Changing a nanobody against a Bacillus phage protein

The target was a phage protein from Bacillus, possibly a single domain of it: MQIFYYDEKFKYQGEDVIDYDELPKNATDVRPQEGLYLPEYDEKKRVWFESASKEYIESLQPKPQPSKIEIMEKEIAELYYLLAVGGESS

The starting nanobody, numbered sequentially along its chain, was: QVQLVESGGGLVQAGGSLRLSCAASGFTVKEHVVAWYRQAPGKEREWVAAIRGINDSTRYADSVKGRFTISRDNAKNTVYLQMNSLKPEDTAVYYCNVDLPEPGGYIEEYWGQGTQVTVSA

Predicted complex (target, then binder):
Amino acid sequence: MQIFYYDEKFKYQGEDVIDYDELPKNATDVRPQEGLYLPEYDEKKRVWFESASKEYIESLQPKPQPSKIEIMEKEIAELYYLLAVGGESS
Amino acid sequence: QVQLVESGGGLVQAGGSLRLSCAASGFTVKEHVVAWYRQAPGKEREWVAAIRGINDSTRYADSVKGRFTISRDNAKNTVYLQMNSLKPEDTAVYYCNVDLPEPGGYIEEYWGQGTQVTVSA
Repeated sequence: MQIFYYDEKFKYQGEDVIDYDELPKNATDVRPQEGLYLPEYDEKKRVWFESASKEYIESLQPKPQPSKIEIMEKEIAELYYLLAVGGESS
Repeated sequence: QVQLVESGGGLVQAGGSLRLSCAASGFTVKEHVVAWYRQAPGKEREWVAAIRGINDSTRYADSVKGRFTISRDNAKNTVYLQMNSLKPEDTAVYYCNVDLPEPGGYIEEYWGQGTQVTVSA
């Protein structure tokens, strides 16, 4: 059977395949869904969930230096926005 | 940069109380699992307590259950370990820990420097 280990904090620790039907200590037969950055297991609900905050996950995304073209495109878009907002004077 | 700094350790008589602090930076303690571990001389590091970010639930090792309380102050980004009814067996270096994802898809364990707790008979 396929099993998934967790630690004392219920954090994912790896997977294994065993030949018997008894779960080892700190293991579950529930597979973590894809897309979890820091999978944490809820023993009561028998689900894995994301325990890393959205803000922390977003901070991991590399922000490559924008190319000169990308900088110019942003500046042009900001100018169009300012023209649209400034032209709507009331 | 993620950093954990423990403080509040010291010498205390058996039956006494002590509160440890773990000041965190580079992440928010409100939203992550923060744990305390301890290591006595000649022994392996052992888990003591954890507080979950998502629902504030707490967990304790059997050896400290009922005597220790983990809590946090989100405004100070700090986690505490209140240790009551201390025994000489609680003598150890206490470490604060958080696990966080890193660029490249792996999980990094962050540890503080540790704070010494010594409980005299």

All structures and effects on binding described here were computed, and none was measured.

The first trial changed the binder's arginine 59 to alanine and aspartate 99 to glycine, and it scored below the starting baseline. Arg59 in CDR2 had rested against target Phe10, while Asp99 in CDR3 had formed a salt bridge with target Lys9. The variant could not be placed confidently on the target, perhaps because its small side chains supplied neither interaction.

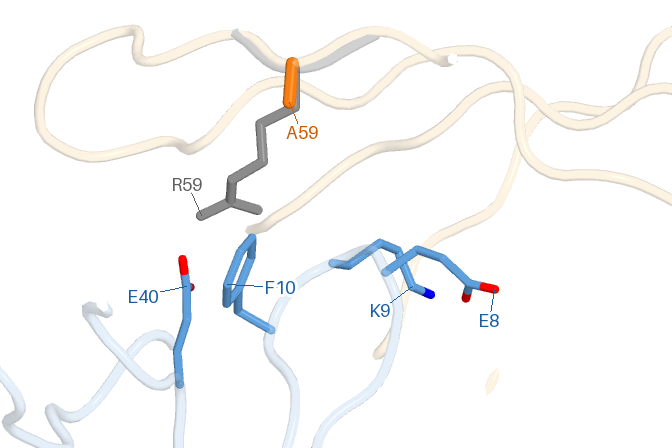
Arginine 59 to alanine, overlaid on the baseline pose near target Lys9 and Phe10, with the old side chain gray, the new one orange and target residues blue. These views use one predicted model apiece and draw its polar contacts as dashes; some don't hold up in repeat predictions, and the text doesn't count them.

Trial 2 combined arginine 52 to serine, aspartate 99 to asparagine and isoleucine 107 to valine. This was computed to be unfavorable. Arg52 had paired with target Glu40 and lain against target Phe49, and Ile107 had touched target Leu38. No reliable pose emerged, but the changes removed the charges behind two salt bridges, a plausible cost.

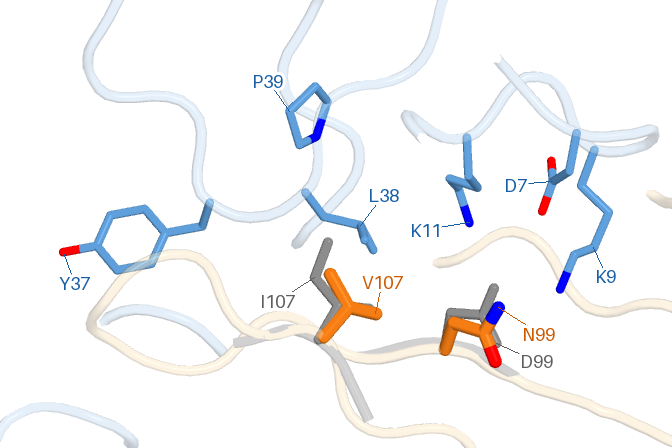
Aspartate 99 to asparagine and isoleucine 107 to valine, overlaid on the baseline pose near target Lys9 and Leu38.

In trial 3, histidine 32 to asparagine with leucine 100 to aspartate was expected to reduce affinity. His32 in CDR1 had touched target Ala52 and hydrogen-bonded to the backbone of target Ser53, and Leu100 had met target Tyr56. The new arrangement was uncertain, though a carboxylate is generally a poor partner for an aromatic face.

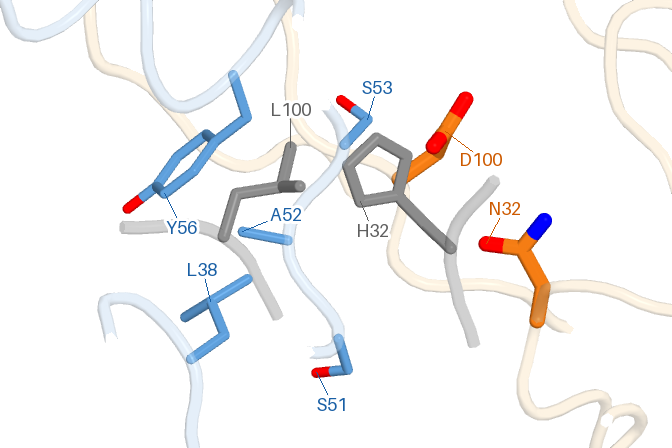
Histidine 32 to asparagine and leucine 100 to aspartate, with target Ala52, Ser53 and Tyr56.

Trial 4, arginine 59 to leucine with leucine 100 to phenylalanine, underperformed in silico. Both new side chains could in principle have suited the neighboring rings of target Phe10 and Tyr56. The model found no convincing pose, however, and the old contacts did not explain why.

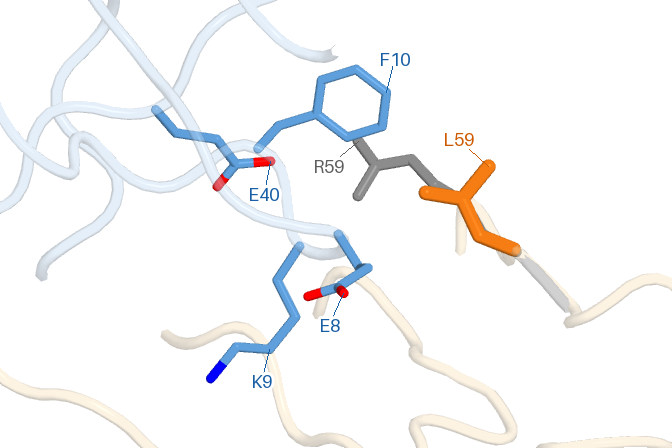
Arginine 59 to leucine, overlaid on the baseline pose beside target Phe10.

Trial 5 changed glutamate 31 to tryptophan, arginine 52 to phenylalanine and leucine 100 to threonine, which together were expected to hurt. Glu31 had hydrogen-bonded to target Ser53, although it sat near the like charge of target Glu55. The variant's placement was unresolved. Any relief from repulsion may have been outweighed by losing the Arg52 salt bridge or shrinking the side chain beside target Tyr56.

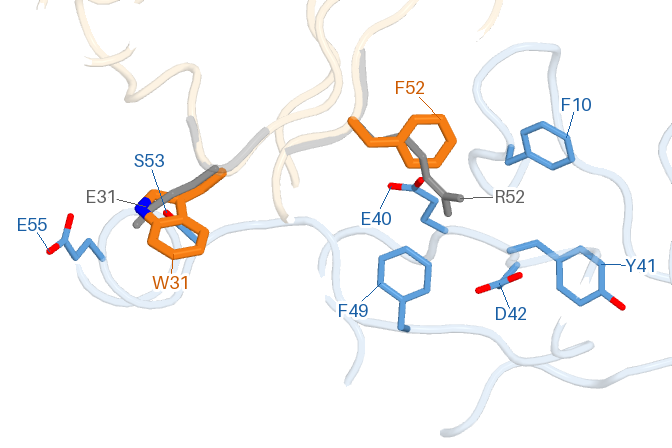
Arginine 52 to phenylalanine and glutamate 31 to tryptophan, overlaid on the baseline pose near target Glu40, Phe49, Ser53 and Glu55.

Glycine 26 to glutamine and asparagine 97 to leucine, in trial 6, scored below the baseline. Gly26 had only grazed target Tyr56, whereas Asn97 had hydrogen-bonded to target Lys9. No dependable pose was obtained, but a leucine side chain cannot make that bond.

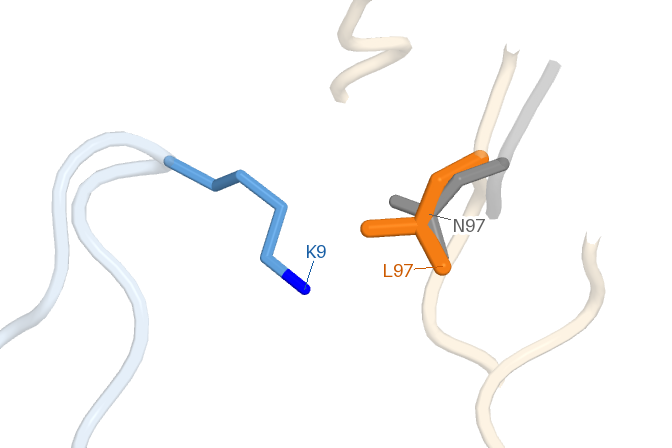
Asparagine 97 to leucine, with target Lys9.

Trial 7 paired isoleucine 54 to leucine with arginine 59 to tryptophan and was computed to be unfavorable. Ile54 had leaned on target Phe49. The new contacts could not be established, leaving either its altered branching or the bulky ring next to target Phe10 as a possible cause.

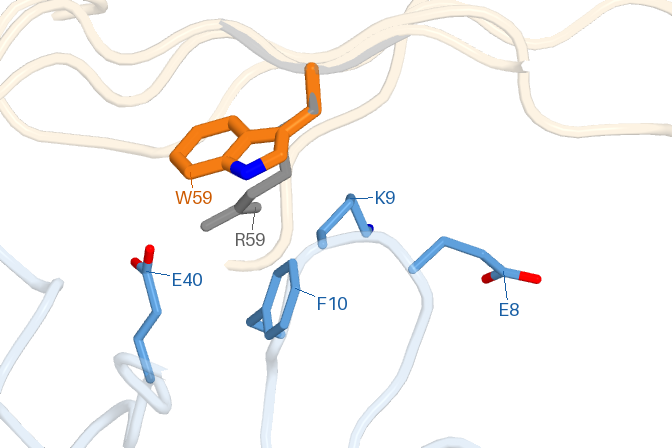
Arginine 59 to tryptophan, overlaid on the baseline pose near target Glu8 and Phe10.

For trial 8, arginine 59 to serine and isoleucine 107 to tyrosine were expected to reduce affinity. Serine offered less reach toward target Phe10, and tyrosine put a larger group where Ile107 had met target Leu38. With the pose in doubt, neither could be singled out.

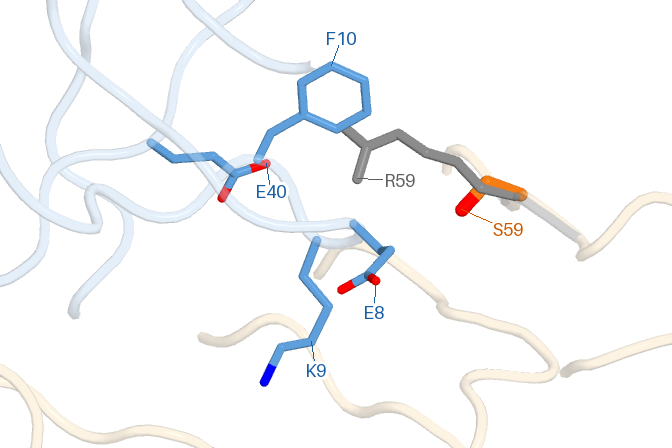
Arginine 59 to serine, overlaid on the baseline pose beside target Phe10.

Trial 9 brought together glycine 26 to lysine, arginine 59 to tyrosine and asparagine 97 to isoleucine, and it underperformed in silico. It gave no trustworthy pose. As in trial 6, a hydrocarbon replaced a hydrogen-bond partner of target Lys9, and the loss of charge at binder position 59 may also have mattered.

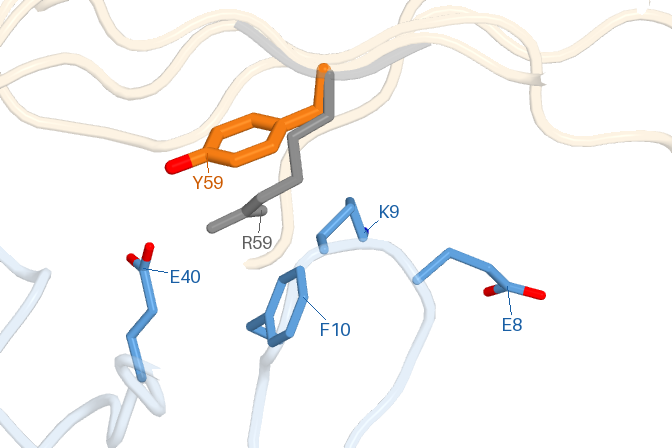
Arginine 59 to tyrosine, overlaid on the baseline pose near target Lys9 and Phe10.

Trial 10 changed valine 34 to methionine, alanine 50 to proline and serine 57 to glutamate. It scored above the starting design and became the baseline. Ala50 in CDR2 had scarcely reached target Lys9, whereas Pro50 packed against it, perhaps because its ring offered more surface to the lysine's hydrocarbon stem. Binder positions 34 and 57 had no consistent target contact before or after, and no change was tested alone.

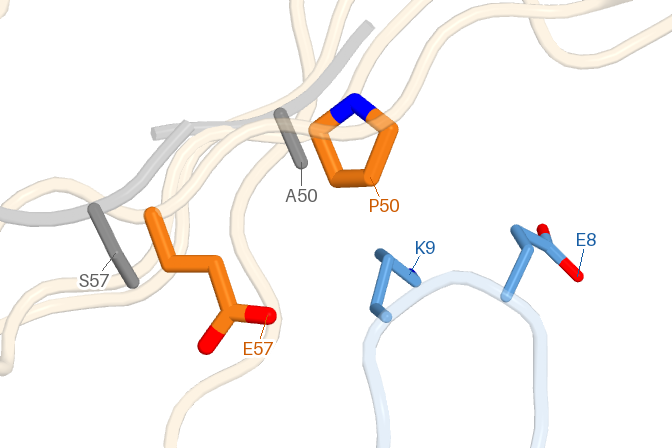
Alanine 50 to proline and serine 57 to glutamate, with target Glu8 and Lys9.

In trial 11, isoleucine 54 to arginine and leucine 100 to isoleucine were expected to enhance affinity, and both were carried forward. Neither new residue kept steady contact with the target, where their predecessors had touched Phe49 and Tyr56. Instead the pose shifted. Binder His32 let go of target Ala52 and Ser53, while binder Val33 and Pro50 gained packing on target Phe10, and Arg52 regained it on target Phe49. The benefit probably came from this reseating.

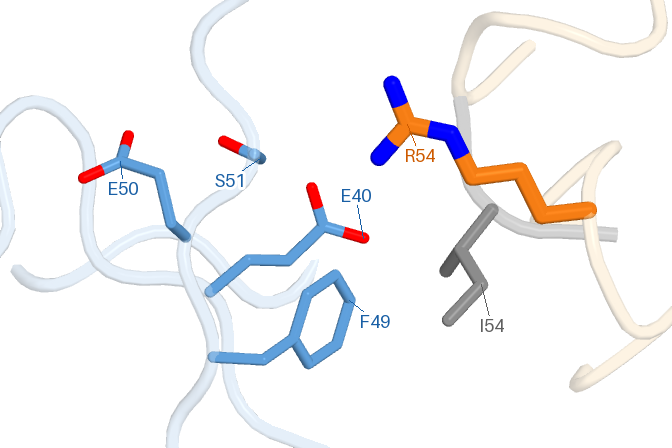
Isoleucine 54 to arginine, with target Glu40, Phe49 and Glu50.

Trial 12, glycine 53 to isoleucine with asparagine 55 to aspartate, scored far below the new baseline. Gly53 had made no lasting contact, and Asn55 had just brushed target Asp42. The variant had no clear pose. A branched residue may have strained CDR2, or the added negative charge may have been repelled by Asp42.

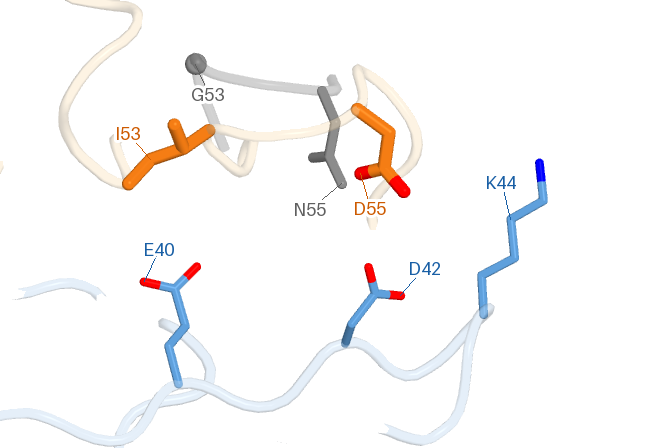
Asparagine 55 to aspartate and glycine 53 to isoleucine, with target Glu40, Asp42 and Lys44.

Trial 13 changed valine 33 to aspartate, arginine 59 to valine and glycine 104 to methionine, and was computed to be strongly unfavorable. In the baseline, Val33 lay against target Lys9 and Phe10, and the Gly104 backbone hydrogen-bonded to target Ser59. Binder Arg59 now formed a salt bridge with target Glu43 and hydrogen bonds to target Asn26 and the backbone of Asp7 and Glu8. The variant's pose was undetermined, but valine could not have sustained that polar network.

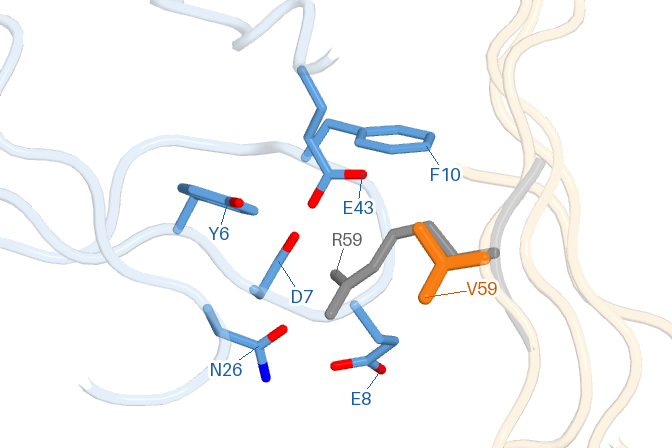
Arginine 59 to valine, overlaid on the baseline pose near target Asp7, Glu8, Asn26 and Glu43.

Arginine 52 to tryptophan and arginine 59 to lysine, in trial 14, were expected to hurt considerably. Arg52 had bridged to target Glu40, hydrogen-bonded to the backbone of target Tyr41 and touched target Phe10 and Phe49. No firm placement was found. Tryptophan lacked the charge, and lysine, though positive, lacked the broad guanidinium group that lets arginine bond to several partners at once.

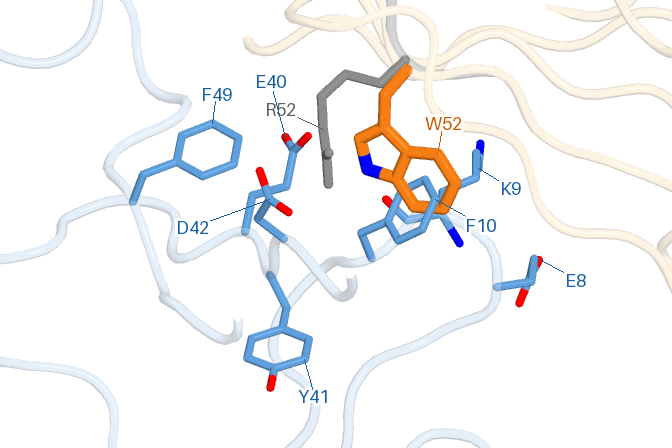
Arginine 52 to tryptophan, overlaid on the baseline pose near target Phe10, Glu40, Tyr41 and Phe49.

Trial 15 combined arginine 54 to leucine, glutamate 57 to asparagine and glycine 104 to leucine. It underperformed by a wide margin in silico. Although Arg54 had no steady partner, Glu57 had by now settled against target Phe10 and hydrogen-bonded to the backbone of target Glu43 and Lys44, despite nearby negative charges. The shorter asparagine may have missed those bonds, though the variant's pose was too uncertain to tell.

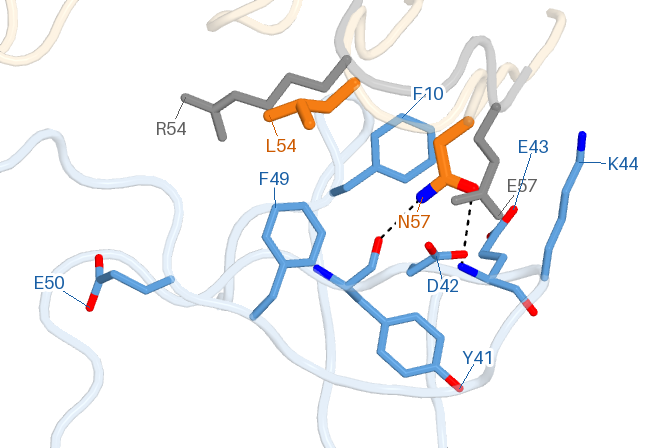
Glutamate 57 to asparagine and arginine 54 to leucine, with target Phe10, Glu43, Lys44 and Phe49.

In trial 16, arginine 54 to glycine, glutamate 102 to aspartate and glycine 104 to aspartate were expected to reduce affinity sharply. Glu102 had only skimmed target Tyr56, and the variant yielded no credible pose. As in trials 13 and 15, adding a side chain at position 104 may have disturbed the backbone shape that reached target Ser59.

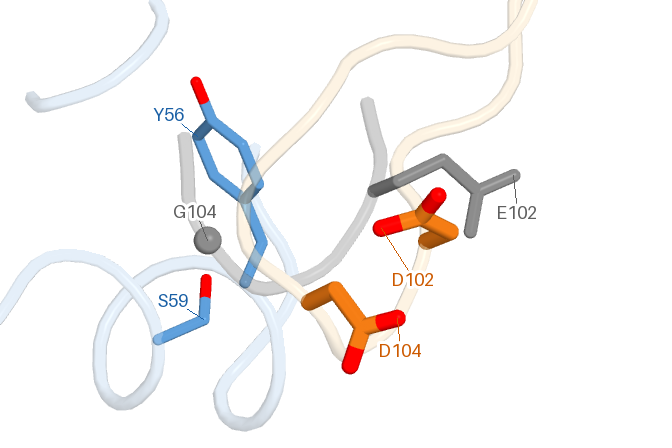
Glycine 104 to aspartate and glutamate 102 to aspartate, with target Tyr56 and Ser59.

Trial 17, valine 29 to isoleucine with glutamate 102 to lysine, outperformed the baseline in silico, and both changes were kept. Position 29 stayed without a stable target contact, and Lys102 touched target Tyr56 as lightly as Glu102 had. Elsewhere, the binder's framework Tyr37 regained packing on target Lys9. The charge reversal may have suited this acidic target, but the changed residues' contacts did not explain the gain.

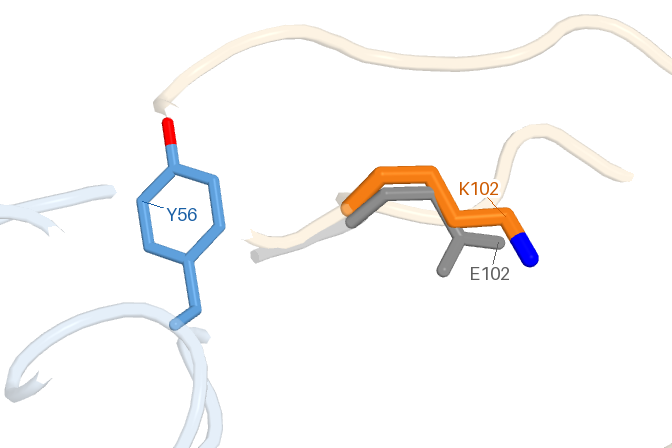
Glutamate 102 to lysine, with target Tyr56.

That design was the best overall, carrying Ile29, Met34, Pro50, Arg54, Glu57, Ile100 and Lys102. It scored far above the start, with a moderately confident predicted interface: QVQLVESGGGLVQAGGSLRLSCAASGFTIKEHVMAWYRQAPGKEREWVAPIRGRNDETRYADSVKGRFTISRDNAKNTVYLQMNSLKPEDTAVYYCNVDIPKPGGYIEEYWGQGTQVTVSA

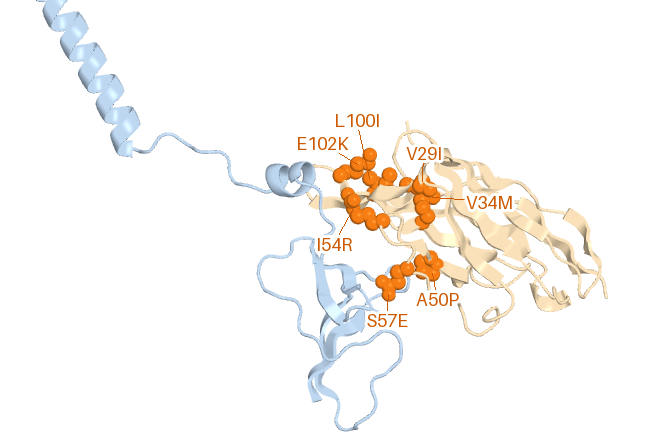
The final complex, with the target pale blue, the binder pale orange and side chains differing from the start as orange spheres.

The predictions favored a binder that enclosed target Lys9 and Phe10. Binder Val33 and Pro50 supplied compact nonpolar surfaces for both, while Asn97 and Asp99 gave the lysine a hydrogen bond and a counter-charge. Arginines at binder positions 52 and 59 combined packing with salt bridges to target Glu40 and Glu43, and Glu57 reached the target backbone. In the framework, Tyr37 and Trp47 met target Glu8, and Asp62 paired with target Lys25. In CDR3, Pro101 covered target Leu38 and Tyr56, and Gly104 bonded to target Ser59.

The predictions disfavored variants that replaced either of those arginines, removed the polar partners of target Lys9, or put side chains on binder Gly53 or Gly104. Because every trial combined changes, these preferences were inferred from recurring patterns and modelled contacts, and no single change could be given the credit or the blame.